# Editing a nanobody against a putative snRNP Sm-like protein

The target, a putative snRNP Sm-like protein from Desulfurococcaceae: MSSTTPETAHKVLAESLGQIVLVRLRGGKSLRGRLKSYDMHLNIVLDDAEEELEDGTRRRLGTVLIRGENVVMLSPIQ

The starting nanobody: DVQLQESGGGLVQAGGSLRLSCAASGSISNAWSMGWWRQAPGKEREFVARIGAWGDIYLADSVKGRFTISIDSAENTLALQMNRLKPEDTAVYYCFARGASDYWGQGTQVTVSS

This is the structural model for those sequences.
């Protein structure tokens, strides 16, 4: 039985595993990558991560670990 | 698939204005960025403007103060308002959306006569 509708980051992250996500970091940077894993502190690992530069070009970062304290927002993208 | 269709290009005298629109079909909600690039004859395609998923706006130095980019989410369209146009703004302007893939429009010609 579950009547609870949790409003937690864990639910969003669980639903996003294996998907391409957009992550906004403190300091204004955004990354796009495949969500490989996460933990309870919102530390996340992205595969095939990319950064969009100001001129619209992309810089490949590969696999990255992002400390949860630096994550401002995470969203699955199509 | 996302399809992008530009409109609003044309011939204008220097100092004039044009407003480009880009209608999108499909799901471009949460796109990483949307924007405009342009290509003049014999040159490489160059960045003009983009707006990110969280509203951050970036403009090329050559158009700052003259061009404004905006999104109408109700109409699912991207707009580029171009003021104080110069002959060097003459180019094909391409709508661009970056999500899980990169999507390009077909381009619209802007010609600025001196």
């Amino acid at each position: 039985m579950s009547s609870t509708t949790p409003e937690t980051a864990h639910k969003v992250l669980a639903e996003s595993l294996g998907q391409i996500v957009l992550v906004r970091l403190r300091g204004g940077k955004s990354l796009r990558g495949r969500l490989k894993s996460y933990d309870m502190h919102l530390n996340i690992v992205l595969d095939d991560a990319e950064e969009e530069l100001e001129d619209g070009t992309r810089r490949r970062l590969g696999t990255v670990l992002i400390r949860g304290e630096n994550v401002v927002m995470l969203s699955p993208i199509q | 698939d996302v399809q992008l269709q530009e409109s609003g290009g044309g011939l204008v005298q220097a100092g004039g204005s044009l407003r480009l629109s880009c209608a999108a079909s499909g799901s471009i909600s949460n796109a990483w960025s949307m924007g405009w690039w342009r290509q003049a004859p014999g040159k490489e395609r160059e960045f003009v403007a983009r707006i990110g998923a969280w509203g951050d706006i970036y403009l090329a130095d050559s158009v700052k103060g003259r061009f404004t980019i905006s999104i109408d989410s109700a109409e699912n369209t991207l707009a580029l308002q171009m003021n104080r146009l110069k002959p060097e703004d003459t180019a094909v302007y391409y709508c661009f959306a970056r999500g899980a893939s990169d999507y390009w429009g077909q381009g619209t010609q802007v010609t600025v006569s001196s």

The site lies mainly on the target's strands and a loop. It includes hydrophobic Leu22 and Met73, basic Arg24, Arg32 and Arg58, and an acidic stretch from Glu50 to Asp55. The nanobody meets it with all three CDR loops and some framework. Residues are numbered sequentially along each chain, not by an antibody scheme.

All structures and binding effects here are computed, and none has been tested experimentally. Each variant is made from the best design so far, called the parent, and compared with it.

## Arg50 to His

In CDR2, Arg50 lies against the target's Glu52 and Glu54, forms a salt bridge with Glu52, and hydrogen-bonds to the backbone of Leu53 and Glu54. Changing it to His is predicted to diminish binding, and the edit is dropped. The variant has no reliable pose. Shorter and mostly neutral, histidine probably cannot match arginine's reach or charge.

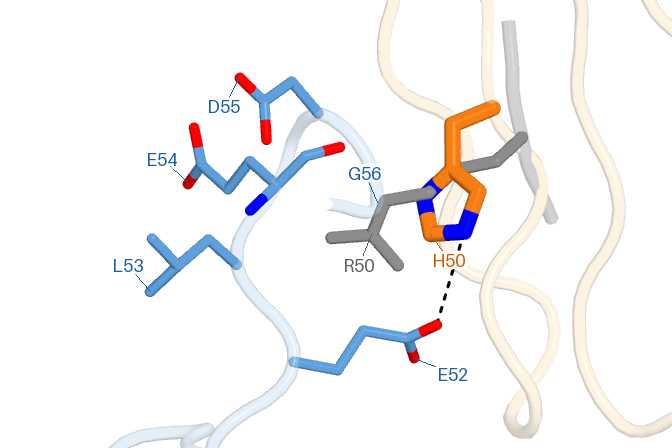
Arg50 to His near the target's Glu52 to Gly56, with the old side chain in gray, the new one in orange and target residues in blue. Throughout, dashed lines are the polar contacts of just the one model drawn; the description keeps to bonds found in a majority of the models.

## Trp32 to Arg

Trp32 in CDR1 spreads over the target's Leu22, Ser30 to Arg32, and Glu50 to Glu52. With Arg in its place, predicted affinity is about the same, so the parent stays.

The arginine keeps the contact with target Leu22 and hydrogen-bonds to Ser75. Binder Ser33 and Ala100 lose hydrogen bonds, while Arg50 gains contact with the target's Asp55 and Gly56. These new interactions may offset the missing ring.

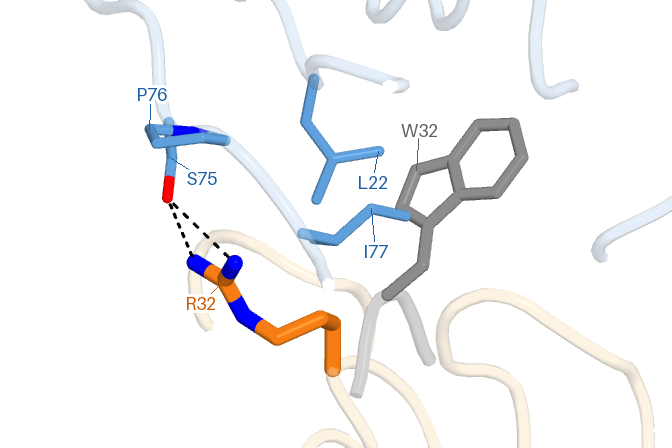
Trp32 to Arg near the target's Leu22, Ser75, Pro76 and Ile77, with the old binder laid onto the new pose.

## Asp102 to Leu

Asp102 in CDR3 forms a salt bridge with the target's Arg58. Leu here is predicted to be severely damaging and is not kept. No dependable pose emerges, plausibly because a hydrocarbon side chain offers the arginine no countercharge.

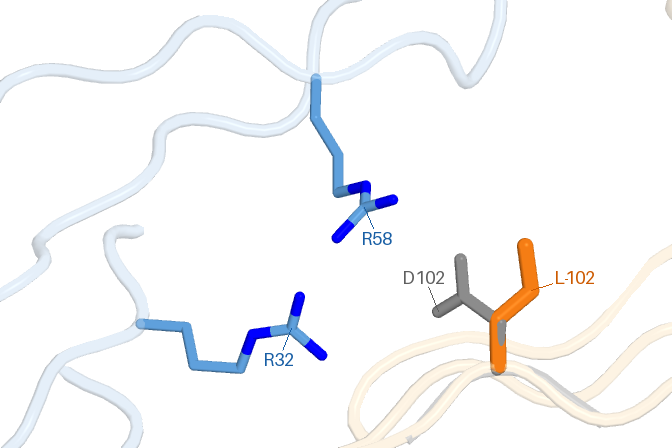
Asp102 to Leu near the target's Arg32 and Arg58, with the variant laid onto the parent's pose.

## Asn30 to Tyr

Asn30 in CDR1 only grazes the target's Ile77. The edit to Tyr is predicted to be tolerated but brings no advantage, leaving the parent in place.

The tyrosine finds no lasting contact. Nearby, binder Trp54 gains a hydrogen bond to target Ser30, and Trp32 loses some packing. Position 30 of the binder seems too peripheral for a larger side chain to help.

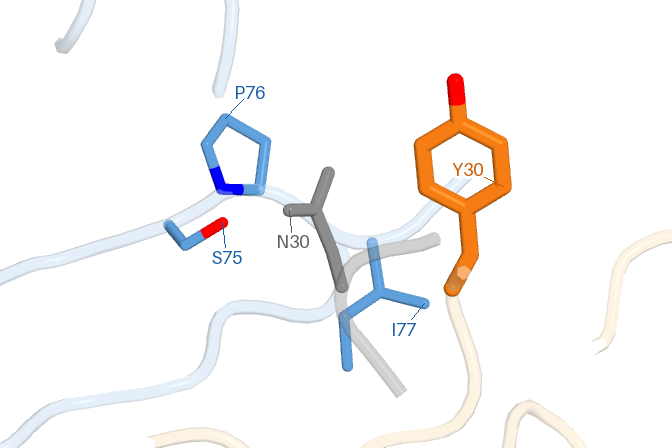
Asn30 to Tyr near the target's Ser75, Pro76 and Ile77.

## Tyr58 to Pro

Tyr58 in CDR2 rests against the target's Glu54. Predicted affinity is lower with Pro, and the edit is set aside. The model cannot place this variant with confidence. Proline restricts the backbone and lacks an amide hydrogen, so it may distort this part of the nanobody.

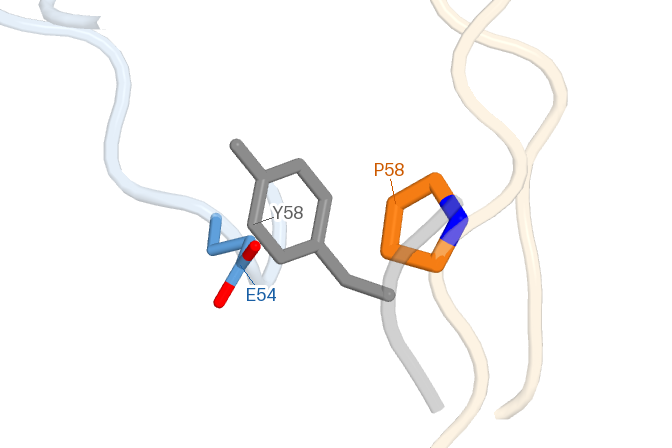
Tyr58 to Pro beside the target's Glu54.

## Asp56 to Trp

Asp56 in CDR2 makes only glancing contact with the target's Arg24. Replacing it with Trp is predicted to diminish binding sharply, so Asp stays. The pose becomes uncertain. The likely cost is trading a small, negative side chain for a bulky, neutral one next to a positive charge.

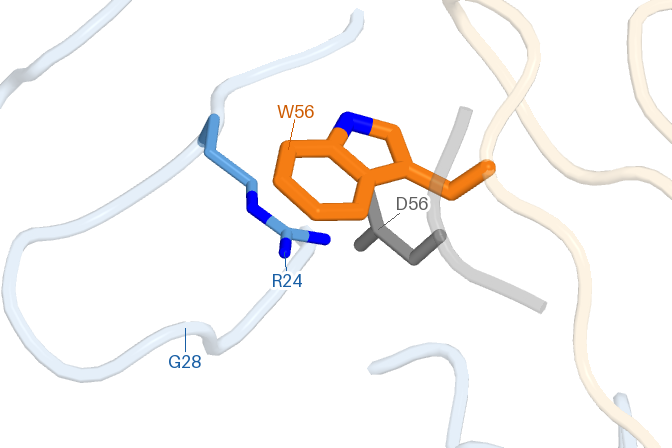
Asp56 to Trp near the target's Arg24 and Gly28.

## Arg50 to Leu

This edit puts Leu in place of the CDR2 arginine that pairs with target Glu52 and bonds to the neighboring backbone. Predicted affinity is much lower, and the variant is discarded. It yields no trustworthy pose. Leucine's side chain has neither charge nor hydrogen-bond donors, which may explain why it fares even worse than histidine at this acidic patch.

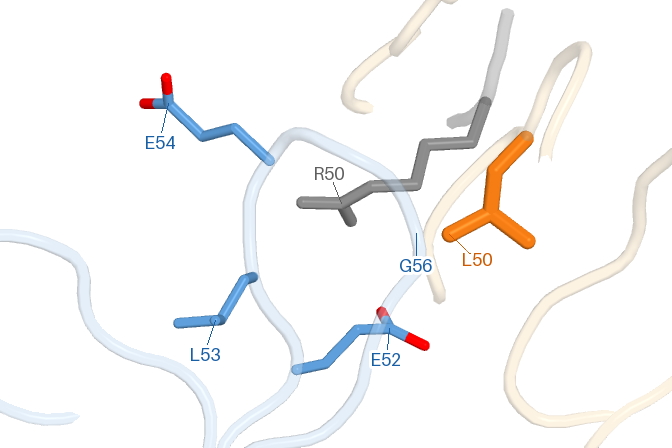
Arg50 to Leu near the target's Glu52, Leu53, Glu54 and Gly56.

## Arg98 to Asp

Arg98 in CDR3 has mixed surroundings. It forms a salt bridge with target Glu52 and a hydrogen bond to the Gly56 backbone, but it also touches Arg58 and sits near Arg32, both positive like itself. The edit to Asp is predicted to be highly damaging, and the parent is retained.

No convincing pose is found. Aspartate may simply exchange one repulsion for another, now with target Glu52, while being too short to pack against Arg58.

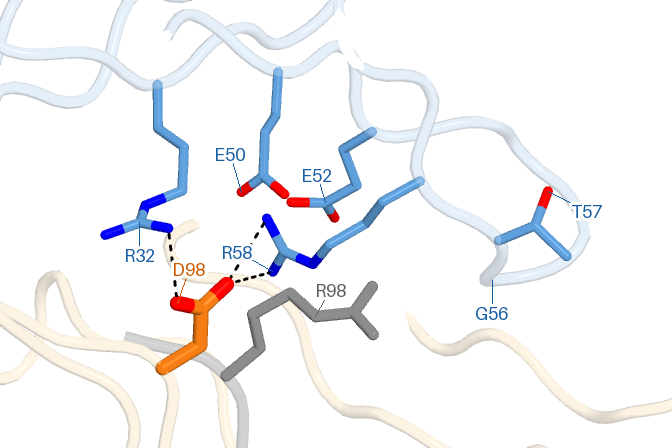
Arg98 to Asp among the target's Arg32, Glu50, Glu52, Gly56, Thr57 and Arg58.

## Gly52 to Asn

Gly52 in CDR2 has no persistent contact with the target. Changing it to Asn is predicted to boost binding, and this variant becomes the parent.

The asparagine makes no lasting contact either, so the contacts do not explain the gain. One possibility is that replacing flexible glycine steadies the loop.

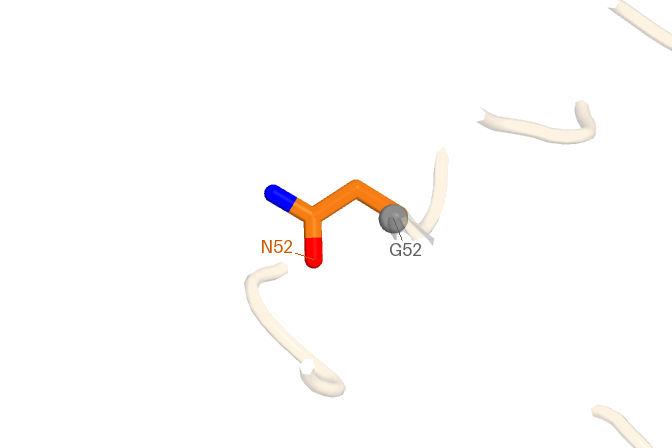
Gly52 to Asn, with no target residue close enough to be drawn.

## Ser33 to Arg

Ser33 in CDR1 hydrogen-bonds to the target's Glu52. With Arg here, predicted affinity falls steeply, and the edit is dropped. The variant lacks a reliable pose. Although arginine complements glutamate in charge, it is probably too large for this spot, and binder Arg50 and Arg98 already crowd the same partner.

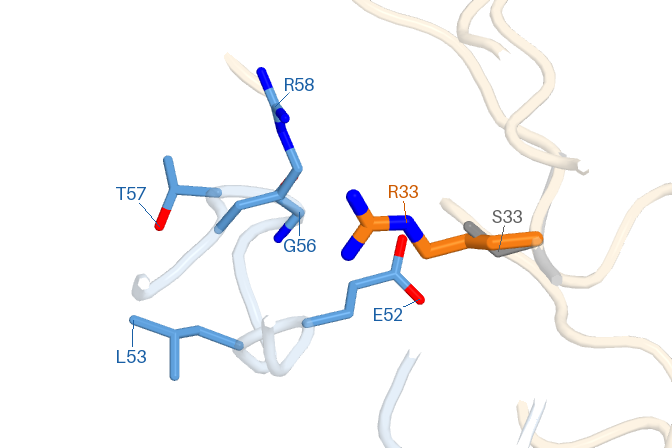
Ser33 to Arg near the target's Glu52, Leu53 and Gly56 to Arg58, with the variant laid onto the parent's pose.

## Trp32 to Phe

In the current parent, Trp32 covers the target's Leu22, Leu31, Arg32 and Glu50 to Glu52, and hydrogen-bonds to Ser30. The edit to Phe is predicted to diminish binding greatly and is not carried forward.

The smaller ring reaches only target Leu22 and Arg32, and binder Ala100 loses its contacts with Ile20 and Gln78. Phenylalanine apparently gives up coverage and a hydrogen bond without the compensating polar contact that arginine found.

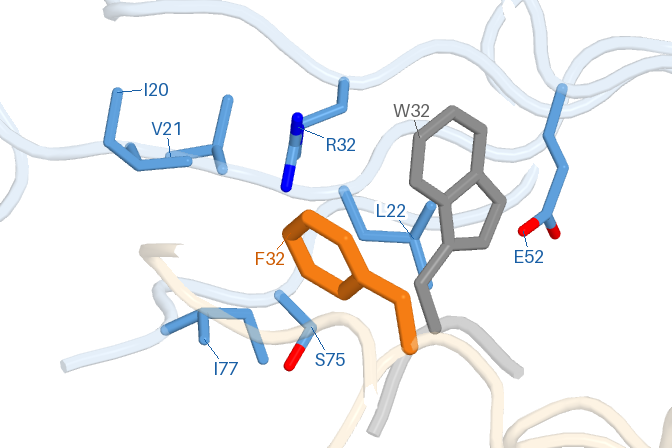
Trp32 to Phe near the target's Ile20, Val21, Leu22, Arg32, Glu52, Ser75 and Ile77.

## Trp54 to Arg

Trp54 in CDR2 lies across the target's Leu22, Arg24 and Ser30. Arg is predicted to be damaging here, so the tryptophan remains.

The arginine still touches target Arg24 and hydrogen-bonds to the Gly28 backbone, but it leaves Leu22. Also lost are binder Trp32's hydrogen bond to Ser30 and a salt bridge that Asp56 makes with Arg24 in this parent. Less hydrophobic cover and an added positive charge beside Arg24 probably both contribute.

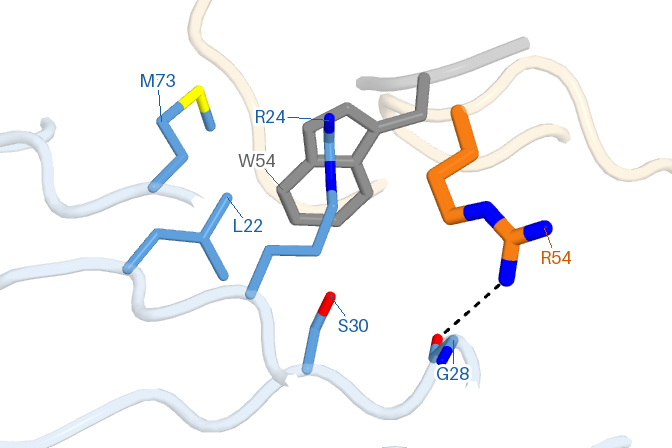
Trp54 to Arg near the target's Leu22, Arg24, Gly28, Ser30 and Met73.

## Asp102 to Gly

Asp102 in CDR3 now forms salt bridges with both Arg32 and Arg58 of the target. Predicted affinity is far lower with Gly, and the parent stands. The complex cannot be modeled with confidence. Since bulky leucine and tiny glycine both fare badly, the missing negative charge is the likely common cause.

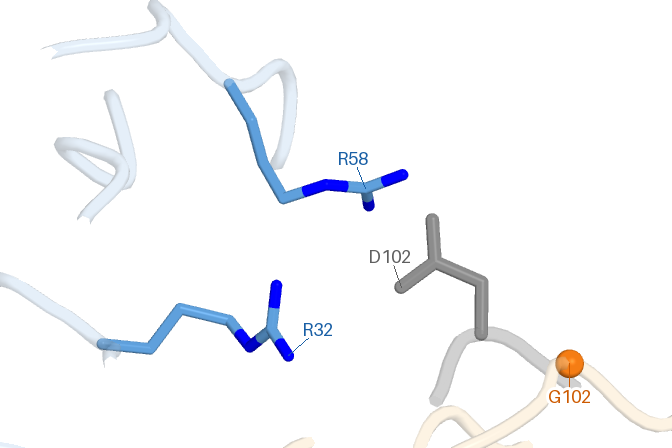
Asp102 to Gly near the target's Arg32 and Arg58.

## Arg98 to Tyr

Arg98 still bonds to target Glu52 and the Gly56 backbone while pressing against the like-charged Arg32 and Arg58. The edit to Tyr is predicted to boost binding strongly, making this variant the new parent.

The tyrosine packs against target Arg58 and gives up the other interactions. Binder Trp54 gains contact with Val23, while Arg50 loses Glu54 and Ala100 loses Ile20. A neutral ring plausibly relieves the repulsion while keeping the packing, which aspartate could not offer. In such mixed surroundings, even a salt bridge may be worth losing.

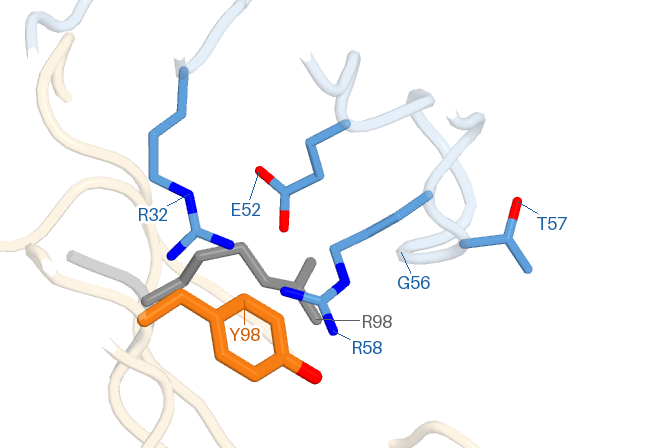
Arg98 to Tyr among the target's Arg32, Glu52, Gly56, Thr57 and Arg58.

## Trp32 to Tyr

Trp32 retains its broad footprint and its hydrogen bond to target Ser30, and now also reaches Arg58. Substituting Tyr is predicted to be very damaging, and the edit is discarded.

The tyrosine touches the target's Leu22, Arg32, Glu52 and Ile77 but does not bond to Ser30, and binder Asp102 loses its salt bridge with Arg32. As with phenylalanine, a single ring seems unable to reproduce tryptophan's fit.

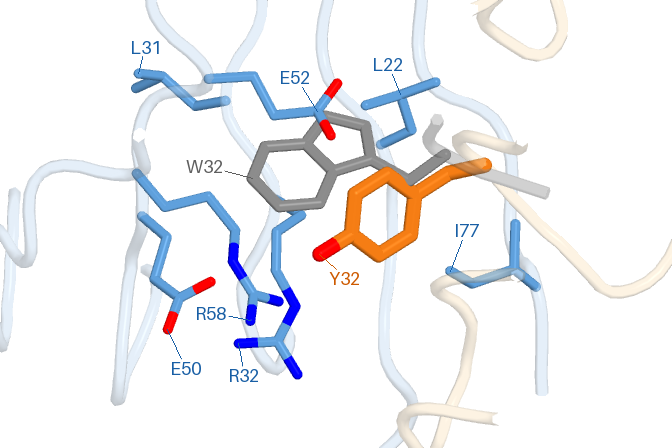
Trp32 to Tyr near the target's Leu22, Leu31, Arg32, Glu50, Glu52, Arg58 and Ile77.

## Asp56 to Tyr

In this parent, Asp56 of CDR2 forms a salt bridge with the target's Arg24. With Tyr, predicted affinity is much lower, so Asp is kept.

The tyrosine lies against that arginine and hydrogen-bonds to it, while binder Trp54 loses contact with Val23. Together with the tryptophan variant, this suggests that an aromatic side chain cannot make up for the charge pair.

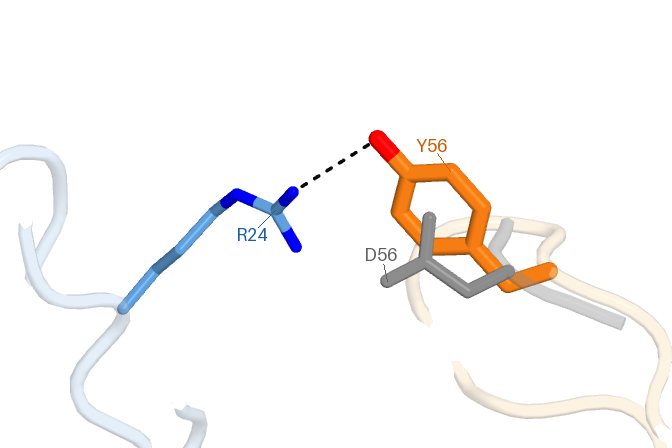
Asp56 to Tyr beside the target's Arg24.

## Ser101 to Asn

Ser101 in CDR3 just brushes the target's Arg32. Changing it to Asn leaves predicted affinity essentially unchanged, and the parent stays. The asparagine's contact is equally faint, so the exchange of small polar side chains probably matters little here.

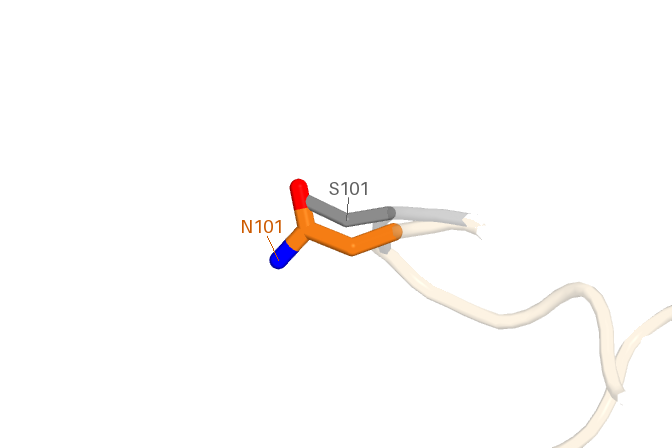
Ser101 to Asn, with no target residue close enough to be drawn.

## Tyr58 to Asn

Tyr58 in CDR2 now rests on the target's Glu54 and Asp55. The edit to Asn is predicted to be advantageous and is carried forward.

The asparagine keeps only the Glu54 contact, so the contacts alone do not account for the gain. A small polar side chain may suit this acidic loop better than a ring, without constraining the backbone as proline does.

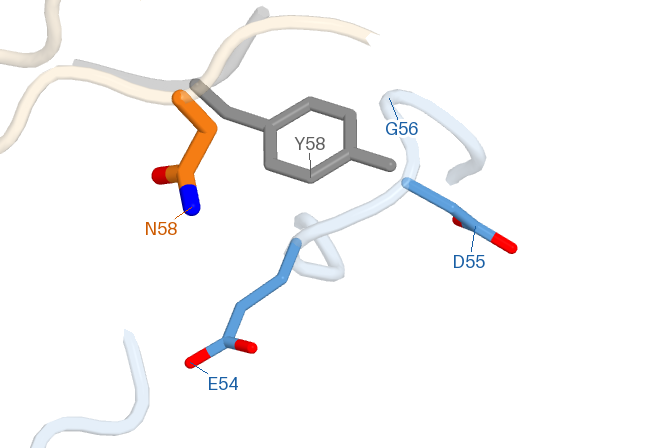
Tyr58 to Asn near the target's Glu54, Asp55 and Gly56.

## The final design

The best design combines Gly52 to Asn, Arg98 to Tyr and Tyr58 to Asn. Its predicted affinity is far higher than the starting nanobody's, and its interface is modeled with confidence.

Its sequence: DVQLQESGGGLVQAGGSLRLSCAASGSISNAWSMGWWRQAPGKEREFVARINAWGDINLADSVKGRFTISIDSAENTLALQMNRLKPEDTAVYYCFAYGASDYWGQGTQVTVSS

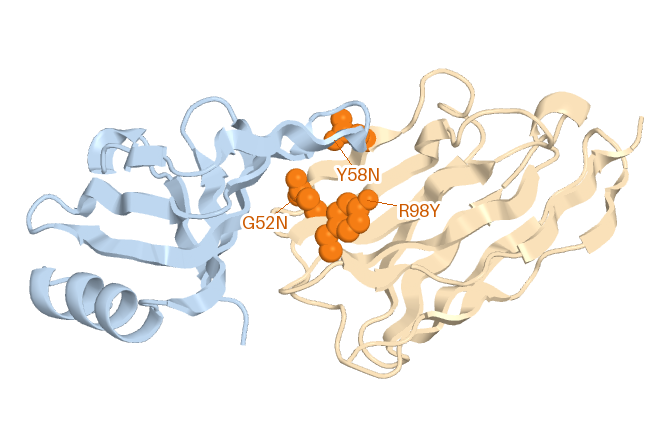
The whole final complex, with the target in pale blue, the binder in pale orange and the side chains that differ from the start as orange spheres.

## What this target wants from a binder

The predictions favor tryptophans at binder positions 32 and 54, covering the strands around target Leu22 and hydrogen-bonding to Ser30. Smaller aromatics at 32 are strongly disfavored, although arginine there was about neutral in the starting design. Arginine at 54 is disfavored.

They also favor matched charges: binder Arg50 with target Glu52, Asp56 with Arg24, and Asp102 with Arg32 and Arg58. Every replacement tried at these positions lowers predicted affinity. Binder Ser33 supplies a small hydrogen-bonding partner for Glu52, where arginine is best avoided.

At binder position 98, between target charges of both signs, neutral tyrosine is preferred to arginine or aspartate. Asparagine is favored at 52 and 58, for less certain reasons, while proline at 58 is not. The edits tried at the peripheral positions 30 and 101 make little predicted difference.